The target is a DUF6794 domain-containing protein from Paenibacillus hunanensis.

Target sequence: MEKEKIVIDSLNELIDYILEHDLDEATKEKLREMDNTIGLHFSLGMYIRNHYELSDQIRVPNLLLEFKISWIKDEVERSGGNYKDALDSYEFWYPILTLDDEISDHITKKIWKKVRTE

Starting binder sequence: LLKQIEKTKKKIKKVEKKREKKQRKQFGDPSPGNLAIIIDYLQKTKDPDVMEFIRLTIRLERLRRKLFKLQN

Predicted starting complex, target first:
């Protein structure tokens, strides 16, 4: 893809930027009605993947680290286990074929949760 | 334990490839102005490719949780 993507090398800053610049009120209302985010992969998720750099380790190294931390924290909260051990041992990143999908889906979930608590 | 981890990683890769094939179908060109319309369409659609993508996504999430538990 030759199109220039927006680079924001912080997970929270990226989420806040998308909330401020990319979501109109109709979209926020639709998000508030949703019980889950599975269907957002082709809508908000695709938009995020097309317009933001999510996976270039040179351009967004902190975003990628923060994604790992955020994902593992969420999963420990859901499933139990030891957070420190999970950070040291989890090999999720090796199959990077779909890394953009996983990061955008995670961001979409965070945005959905924020919109619901506004 | 190692045998189960490798089996789960193989299943994840197979499901990822199947899901990627279904993702190739274009469902519009998302923009800030049309996101609500696309979301509404996708919530109501009975398109078999969209429904199968959703089923594969759910399976993938379960497998990734299983892998997380096996590694921790």
């Amino acid at each position: 893809m030759e199109k220039e993507k927006i680079v924001i090398d912080s997970l929270n800053e990226l989420i806040d930027y998308i909330l401020e610049h990319d979501l109109d009120e109709a979209t926020k209302e639709k998000l508030r009605e949703m019980d889950n985010t599975i269907g957002l992969h082709f809508s908000l998720g695709m938009y995020i993947r097309n317009h933001y750099e999510l996976s270039d380790q040179i351009r967004v190294p902190n975003l990628l680290l923060e994604f790992k931390i955020s994902w593992i924290k969420d999963e420990v909260e859901r499933s139990g286990g030891n957070y420190k051990d999970a950070l040291d041992s989890y090999e999720f990143w090796y199959p990077i074929l779909t890394l953009d999908d996983e990061i955008s889906d995670h961001i979409t979930k965070k945005i959905w949760k924020k919109v619901r608590t506004e | 334990l190692l045998k189960q981890i490798e089996k789960t990683k193989k299943k994840i890769k197979k499901v990822e490839k199947k899901r990627e094939k279904k993702q190739r179908k274009q469902f519009g060109d998302p923009s800030p102005g049309n996101l609500a319309i696309i979301i509404d369409y996708l919530q109501k659609t009975k398109d078999p490719d969209v429904m199968e993508f959703i089923r594969l996504t759910i399976r993938l999430e379960r497998l990734r949780r299983k892998l997380f538990k096996l590694q921790n």

All structures and effects on binding described here are computed, not measured.

The first mutant of the binder is Pro30Leu+Ile39Gln. Pro30, in the loop after helix 1, rests against target Met46 and Tyr47, while Ile39 in helix 2 meets target Met34 and Leu40. The modelled interface deteriorates sharply, and the starting sequence remains the working design. The mutant cannot be placed reliably on the target. A loosened loop or a polar amide in a hydrophobic patch could each be responsible.

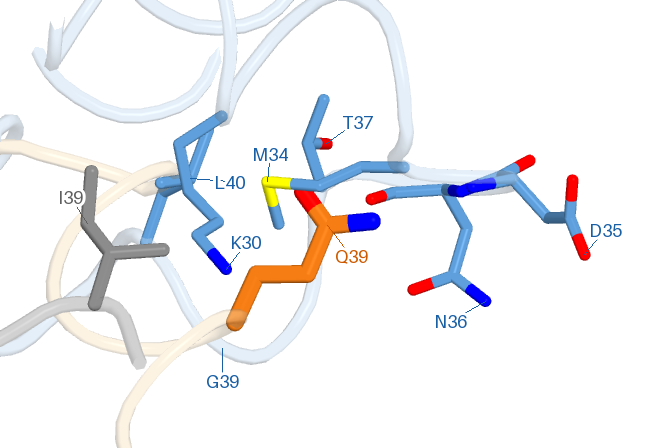
Ile39Gln overlaid on the earlier pose near target Lys30, Met34 and Leu40, with the old side chain gray, the new one orange and target residues blue. The close-ups each come from a single predicted structure, whose polar contacts are dashed; the discussion ignores those that don't recur across predictions.

Met51Lys+Gln71Leu alters helix 3, where Met51 has no steady partner and Gln71 only grazes target Ser89. The calculation strongly favors this mutant, which becomes the working design. Leu71 lies against target Trp93, as binder Leu67 now does too, while Lys51 stays out of contact. Leucines covering an aromatic ring are the likeliest explanation, though neither replacement is tested alone.

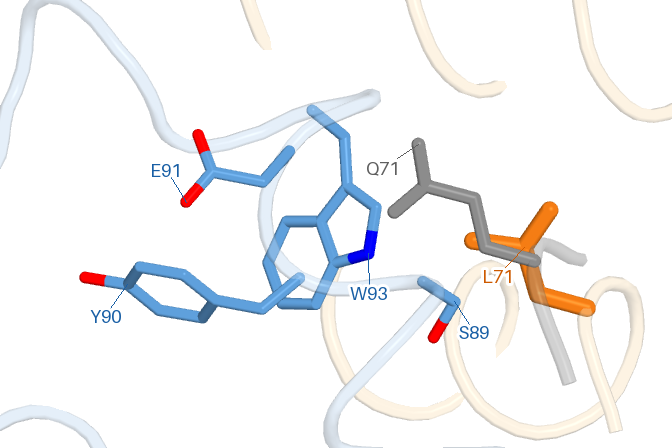
Gln71Leu with target Ser89, Tyr90, Glu91 and Trp93.

In Lys25Trp+Pro32Tyr, the original helix 1 lysine brushes target Phe42, and the loop proline sits against target Asp22 and Tyr47. The pair is heavily disfavored. Trp25 finds no lasting contact, and Tyr32 meets target Asp22 and Asp24 but leaves Tyr47. Proline probably supplies both a rigid turn and a compact surface for that target ring.

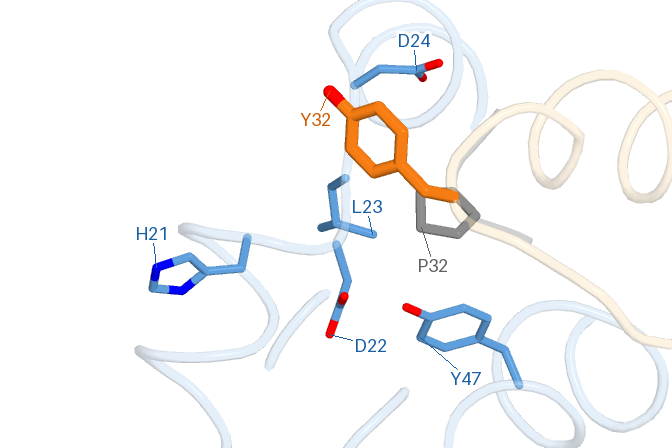
Pro32Tyr with target Asp22, Asp24 and Tyr47.

Gln23Tyr+Ile54Thr replaces a helix 1 glutamine that hydrogen-bonds to target His41 and Asp101, and a helix 3 isoleucine touching target Ile38. The modelled interface deteriorates. Tyr23 gives up those bonds to lean on target Phe42, while Thr54 still reaches target Ile38. The cost may lie in accommodating the bulky ring or in threonine's smaller nonpolar surface.

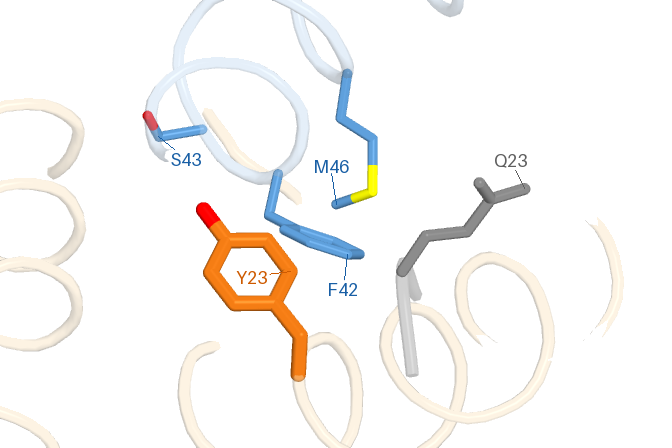
Gln23Tyr near target Phe42, Ser43 and Met46, with the old binder overlaid on the new pose.

Glu16Lys+Gln26Glu changes two charges on helix 1. Glu16 has no consistent contact, and Gln26 touches target Met46. The calculation is essentially indifferent, so the working design stays. Lys16 forms a salt bridge with target Asp101 and lies along target His41 and Phe42, but Glu26 disengages and binder Asn72 loses a hydrogen bond. Gains and losses may cancel.

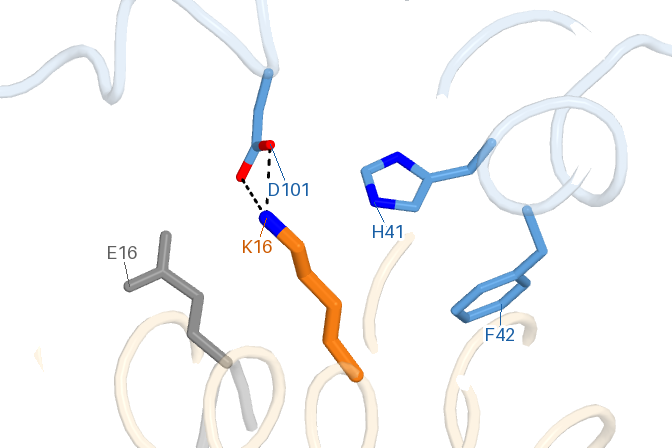
Glu16Lys near target His41, Phe42 and Asp101, with the old binder overlaid on the new pose.

Pro32Glu+Leu42Tyr replaces the proline beside target Asp22 and Tyr47, and a helix 2 leucine on target Phe42. Here the modelled interface deteriorates greatly. Tyr42 keeps the leucine's partner, but Glu32 only skims its surroundings, including target Asp22 and Asp24, which may repel it. Since the uncharged Tyr32 also accompanied a large setback, losing proline itself is a plausible common cause.

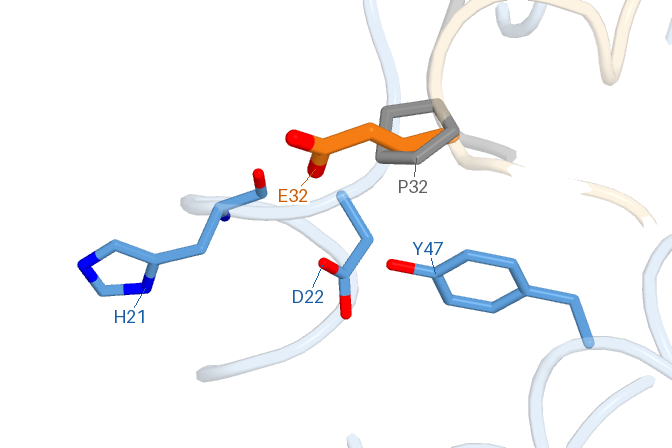
Pro32Glu with target His21, Asp22 and Tyr47.

Gln26Ala+Phe53Ala shortens two side chains: Gln26 touches target Met46, and Phe53 in helix 3 contacts target Ile38, His41 and Phe42. The modelled interface holds about level, and the mutant is not adopted. Ala26 has no steady partner, and Ala53 retains only target Phe42. Neither original side chain seems essential, although new contacts from binder Glu16 and Arg19 may compensate.

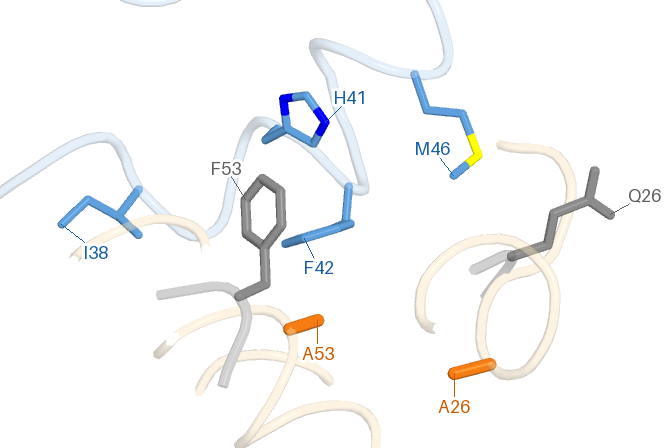
Phe53Ala and Gln26Ala with target Ile38, His41, Phe42 and Met46.

Gln23Glu+Phe27Glu puts acids in helix 1, where Gln23 bonds to target His41 and Asp101 and Phe27 rests on target Phe42. It is neither favored nor disfavored, leaving the working design unchanged. Glu23 shifts to target Phe42, Glu27 loses contact, and binder Glu16 gains a salt bridge with target Arg49. This helix appears able to trade one set of contacts for another.

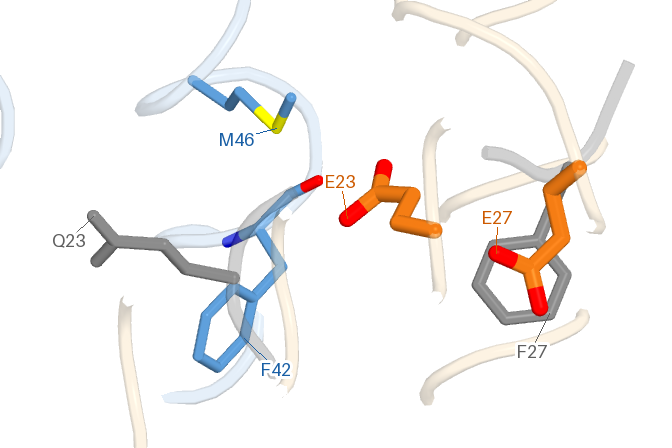
Gln23Glu and Phe27Glu near target Phe42 and Met46, with the old binder overlaid on the new pose.

Gln23Leu+Ile39Lys replaces the same hydrogen-bonding glutamine, along with the isoleucine that contacts target Leu40. The calculation strongly disfavors it and yields no trustworthy arrangement of the complex. Because position 23 has already accepted glutamate, suspicion falls on Lys39. Like the earlier Gln39, it would bring a polar group to a hydrophobic site.

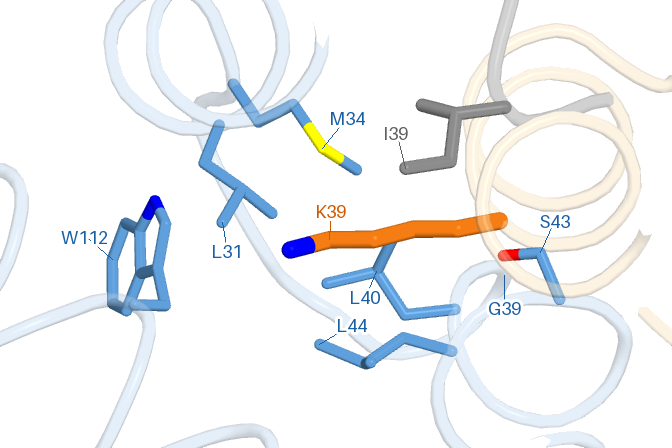
Ile39Lys overlaid on the earlier pose near target Leu31, Met34, Leu40 and Leu44.

In Lys25Ser+Leu35Phe, the lysine is at the fringe of target Phe42, while Leu35 in helix 2 nestles among target Thr27, Ser43 and Leu44. A large deterioration of the modelled interface follows. Ser25 makes no steady contact, and Phe35 adds target Leu23 and Tyr47 to the leucine's partners. However, binder Pro30 loses target Tyr47, and binder Ala36 loses its backbone hydrogen bond to target Thr27. The larger ring may wedge its neighbors out of place.

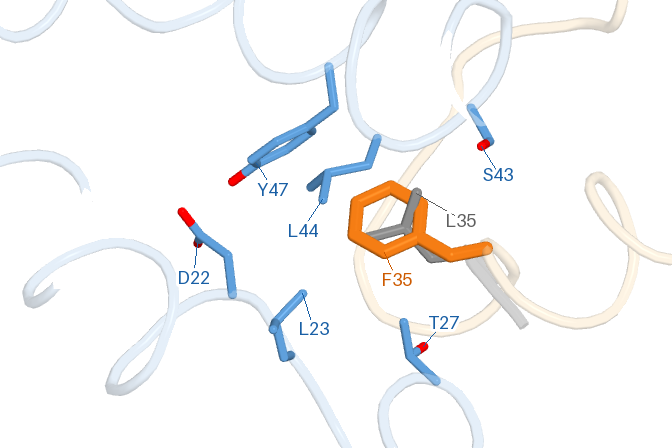
Leu35Phe with target Leu23, Thr27, Ser43, Leu44 and Tyr47.

Arg24Phe+Gln43Glu involves a helix 1 arginine with no regular partner and a helix 2 glutamine just within reach of target Lys30 and Met34. The prediction hardly moves, and neither replacement is kept. Phe24 remains unengaged, while Glu43 settles against target Met34. Both positions seem peripheral in this design.

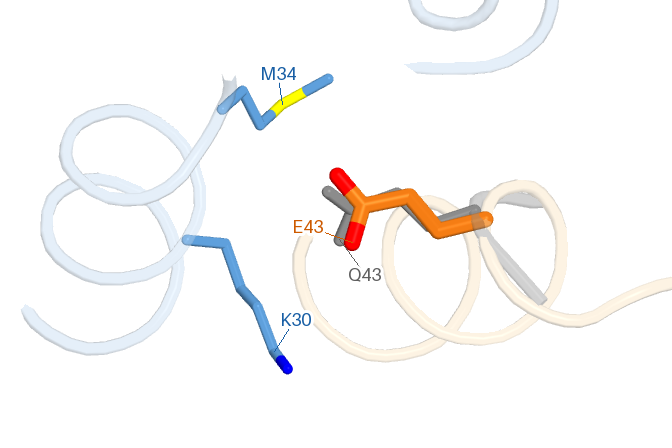
Gln43Glu with target Lys30 and Met34.

Pro30Ser+Ile38Ser changes the proline lying on target Ser43, Met46 and Tyr47, and a helix 2 isoleucine that also meets target Ser43. This mutant is strongly disfavored by the calculation. Only glancing contacts remain, from Ser30 to target His51 and from Ser38 to target Phe42 and Ser43. The small polar side chains probably leave this surface poorly covered, and the loop may also lose rigidity.

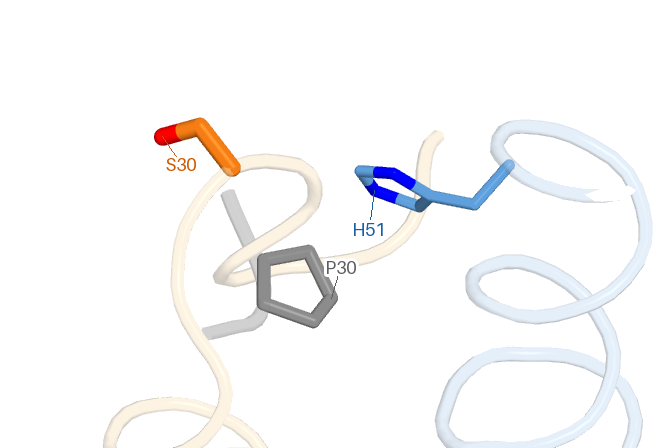
Pro30Ser near target His51, with the old binder overlaid on the new pose.

Lys13Ile+Thr57Lys replaces an unengaged lysine in helix 1 and a helix 3 threonine touching target Ile38. The modelled interface improves, and both replacements enter the working design. Lys57 forms a salt bridge with target Asp105, whereas Ile13 merely brushes target Thr98. Charge pairing at this acidic patch is a likely contributor, though binder Glu16 also gains contacts with target Phe42 and Arg49.

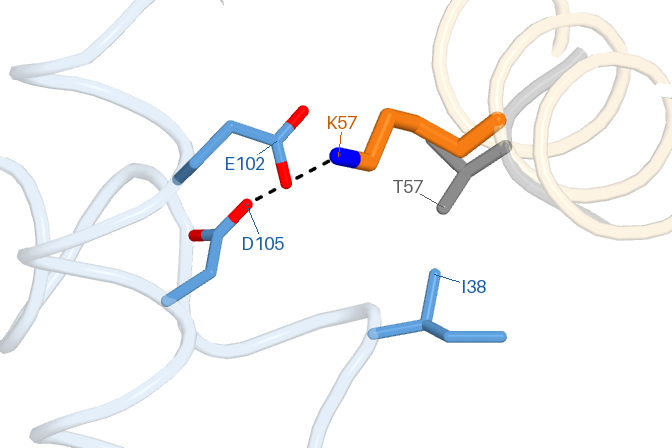
Thr57Lys with target Ile38, Glu102 and Asp105.

In Ser31Gly+Arg65Lys, the loop serine lightly touches target Tyr47 and the helix 3 arginine lies alongside target Arg78. The calculation shows no real preference, so the working design stands. Gly31 is as marginal as the serine, and Lys65 contacts target Arg78 and Ser79. With a positive charge still beside the target arginine, the chemistry presumably changes little.

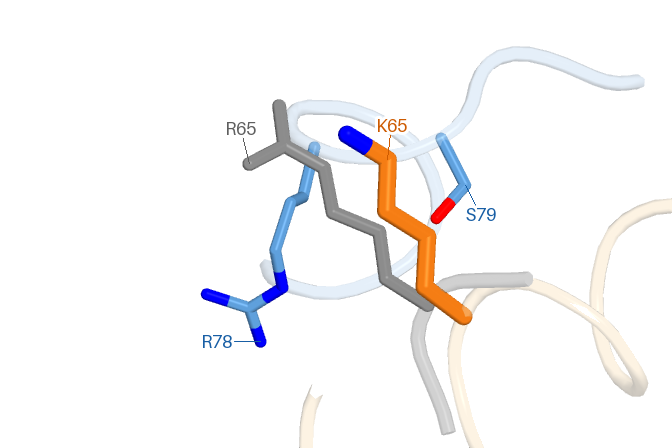
Arg65Lys with target Arg78 and Ser79.

Next is Arg64Phe+Asn72Gln. Arg64 in helix 3 lies on target Trp93 and pairs with target Glu102, while the terminal Asn72 hydrogen-bonds to the backbone of target Ala86. The mutant is favored by the calculation and becomes the working design. Phe64 fits against target Trp93, Ile96 and Leu97, and Gln72 keeps only faint contacts. Binder Lys57 picks up the salt bridge to target Glu102, so the design may gain hydrophobic burial without leaving that acid unpaired.

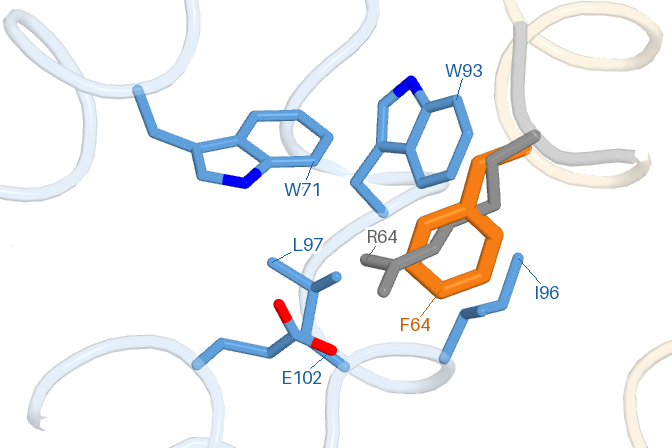
Arg64Phe with target Trp93, Ile96, Leu97 and Glu102.

Ile38Tyr+Phe68Tyr introduces two tyrosines. Binder Ile38 touches target Ser43, and Phe68 in helix 3 is surrounded by target Glu75, Val76, Ser79, Ala86 and Trp93. The modelled interface deteriorates. Tyr38 still meets target Ser43, but binder Leu35 no longer does. Tyr68 hydrogen-bonds to the backbone of target Gly80 while losing target Val76 and Trp93. Satisfying the hydroxyl may pull the ring off its hydrophobic partners, although crowding at position 38 could also matter.

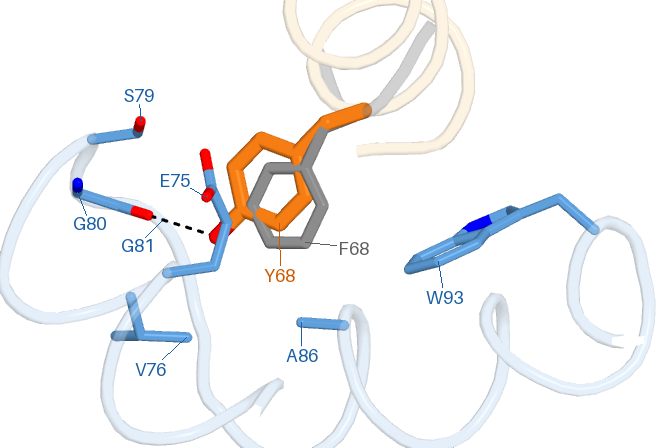
Phe68Tyr with target Glu75, Val76, Gly80, Ala86 and Trp93.

In Ala36Leu+Phe64Tyr, the helix 2 alanine touches target Ala26 and makes a backbone hydrogen bond to target Thr27, while the phenylalanine covers target Trp93, Ile96 and Leu97. The computed result is about even, and the pair is not carried forward. Tyr64 preserves the ring's contacts, suggesting that either aromatic serves. Leu36 loses the hydrogen bond but reaches target Lys30, which may offset the loss.

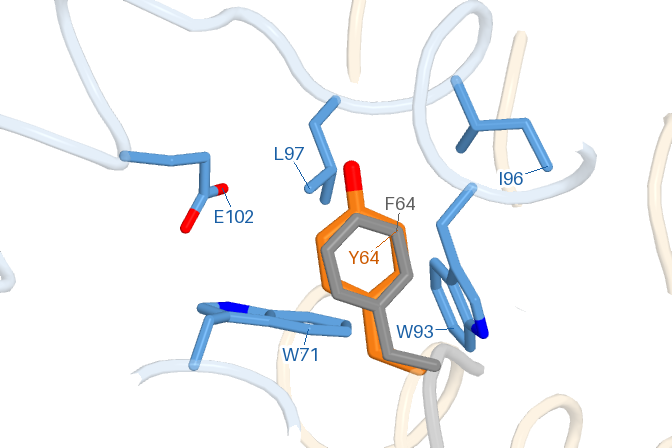
Phe64Tyr with target Trp71, Trp93, Ile96 and Leu97.

Ile39Val+Arg65Gln replaces the isoleucine against target Lys30 and Leu40, and the arginine beside target Arg78. The modelled interface is about as good as before, and the working design is retained. Val39 keeps target Leu40, consistent with a need for nonpolar character here. Gln65 removes the like-charge pairing and hydrogen-bonds to the backbone of target Arg78. The contacts do not explain why this brings no net gain.

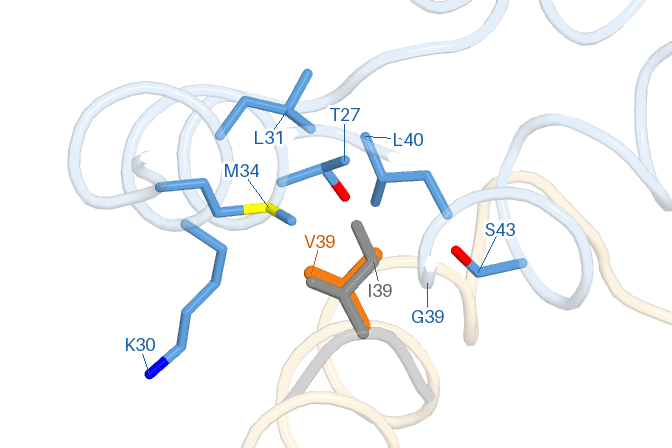
Ile39Val with target Lys30, Leu31, Met34 and Leu40.

The best design overall carries Lys13Ile+Met51Lys+Thr57Lys+Arg64Phe+Gln71Leu+Asn72Gln. The calculation favors it greatly over the start and predicts its interface with confidence.

Final binder sequence: LLKQIEKTKKKIIKVEKKREKKQRKQFGDPSPGNLAIIIDYLQKTKDPDVKEFIRLKIRLERLFRKLFKLLQ

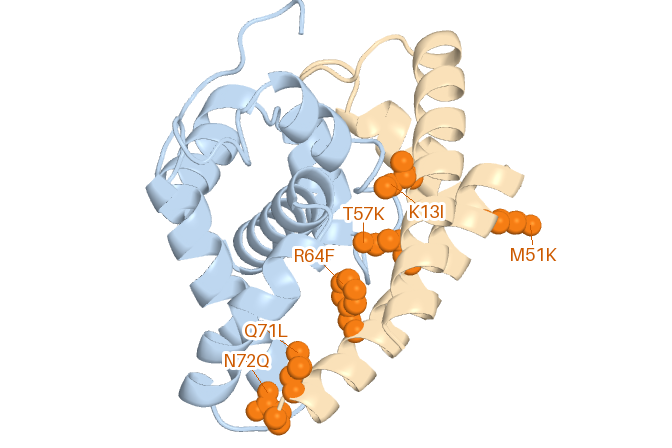
The final complex, with the target pale blue, the binder pale orange and the side chains that differ from the start as orange spheres.

The predictions favor a binder that covers two largely hydrophobic areas of this target. At the first, around target Leu40, Leu44, Met46 and Tyr47, they favor keeping the close fit of the binder's loop and helix 2: prolines at 30 and 32, leucine at 35, isoleucine at 38, and isoleucine or valine at 39. At the second, around target Trp93, they favor a nonpolar face on helix 3, with phenylalanine or tyrosine at 64, phenylalanine at 68 and leucines at 67 and 71. Lysine at binder position 57 complements target Glu102 and Asp105, while the contacts of helix 1 are more interchangeable.

Because replacements come in pairs, these preferences for single positions remain inferences. The calculations argue against removing either loop proline, putting polar or charged side chains at binder position 39, enlarging 35 to an aromatic, or using serine or tyrosine at 38. They also caution against trading the hydrophobic contacts of binder Phe68 for a hydrogen bond.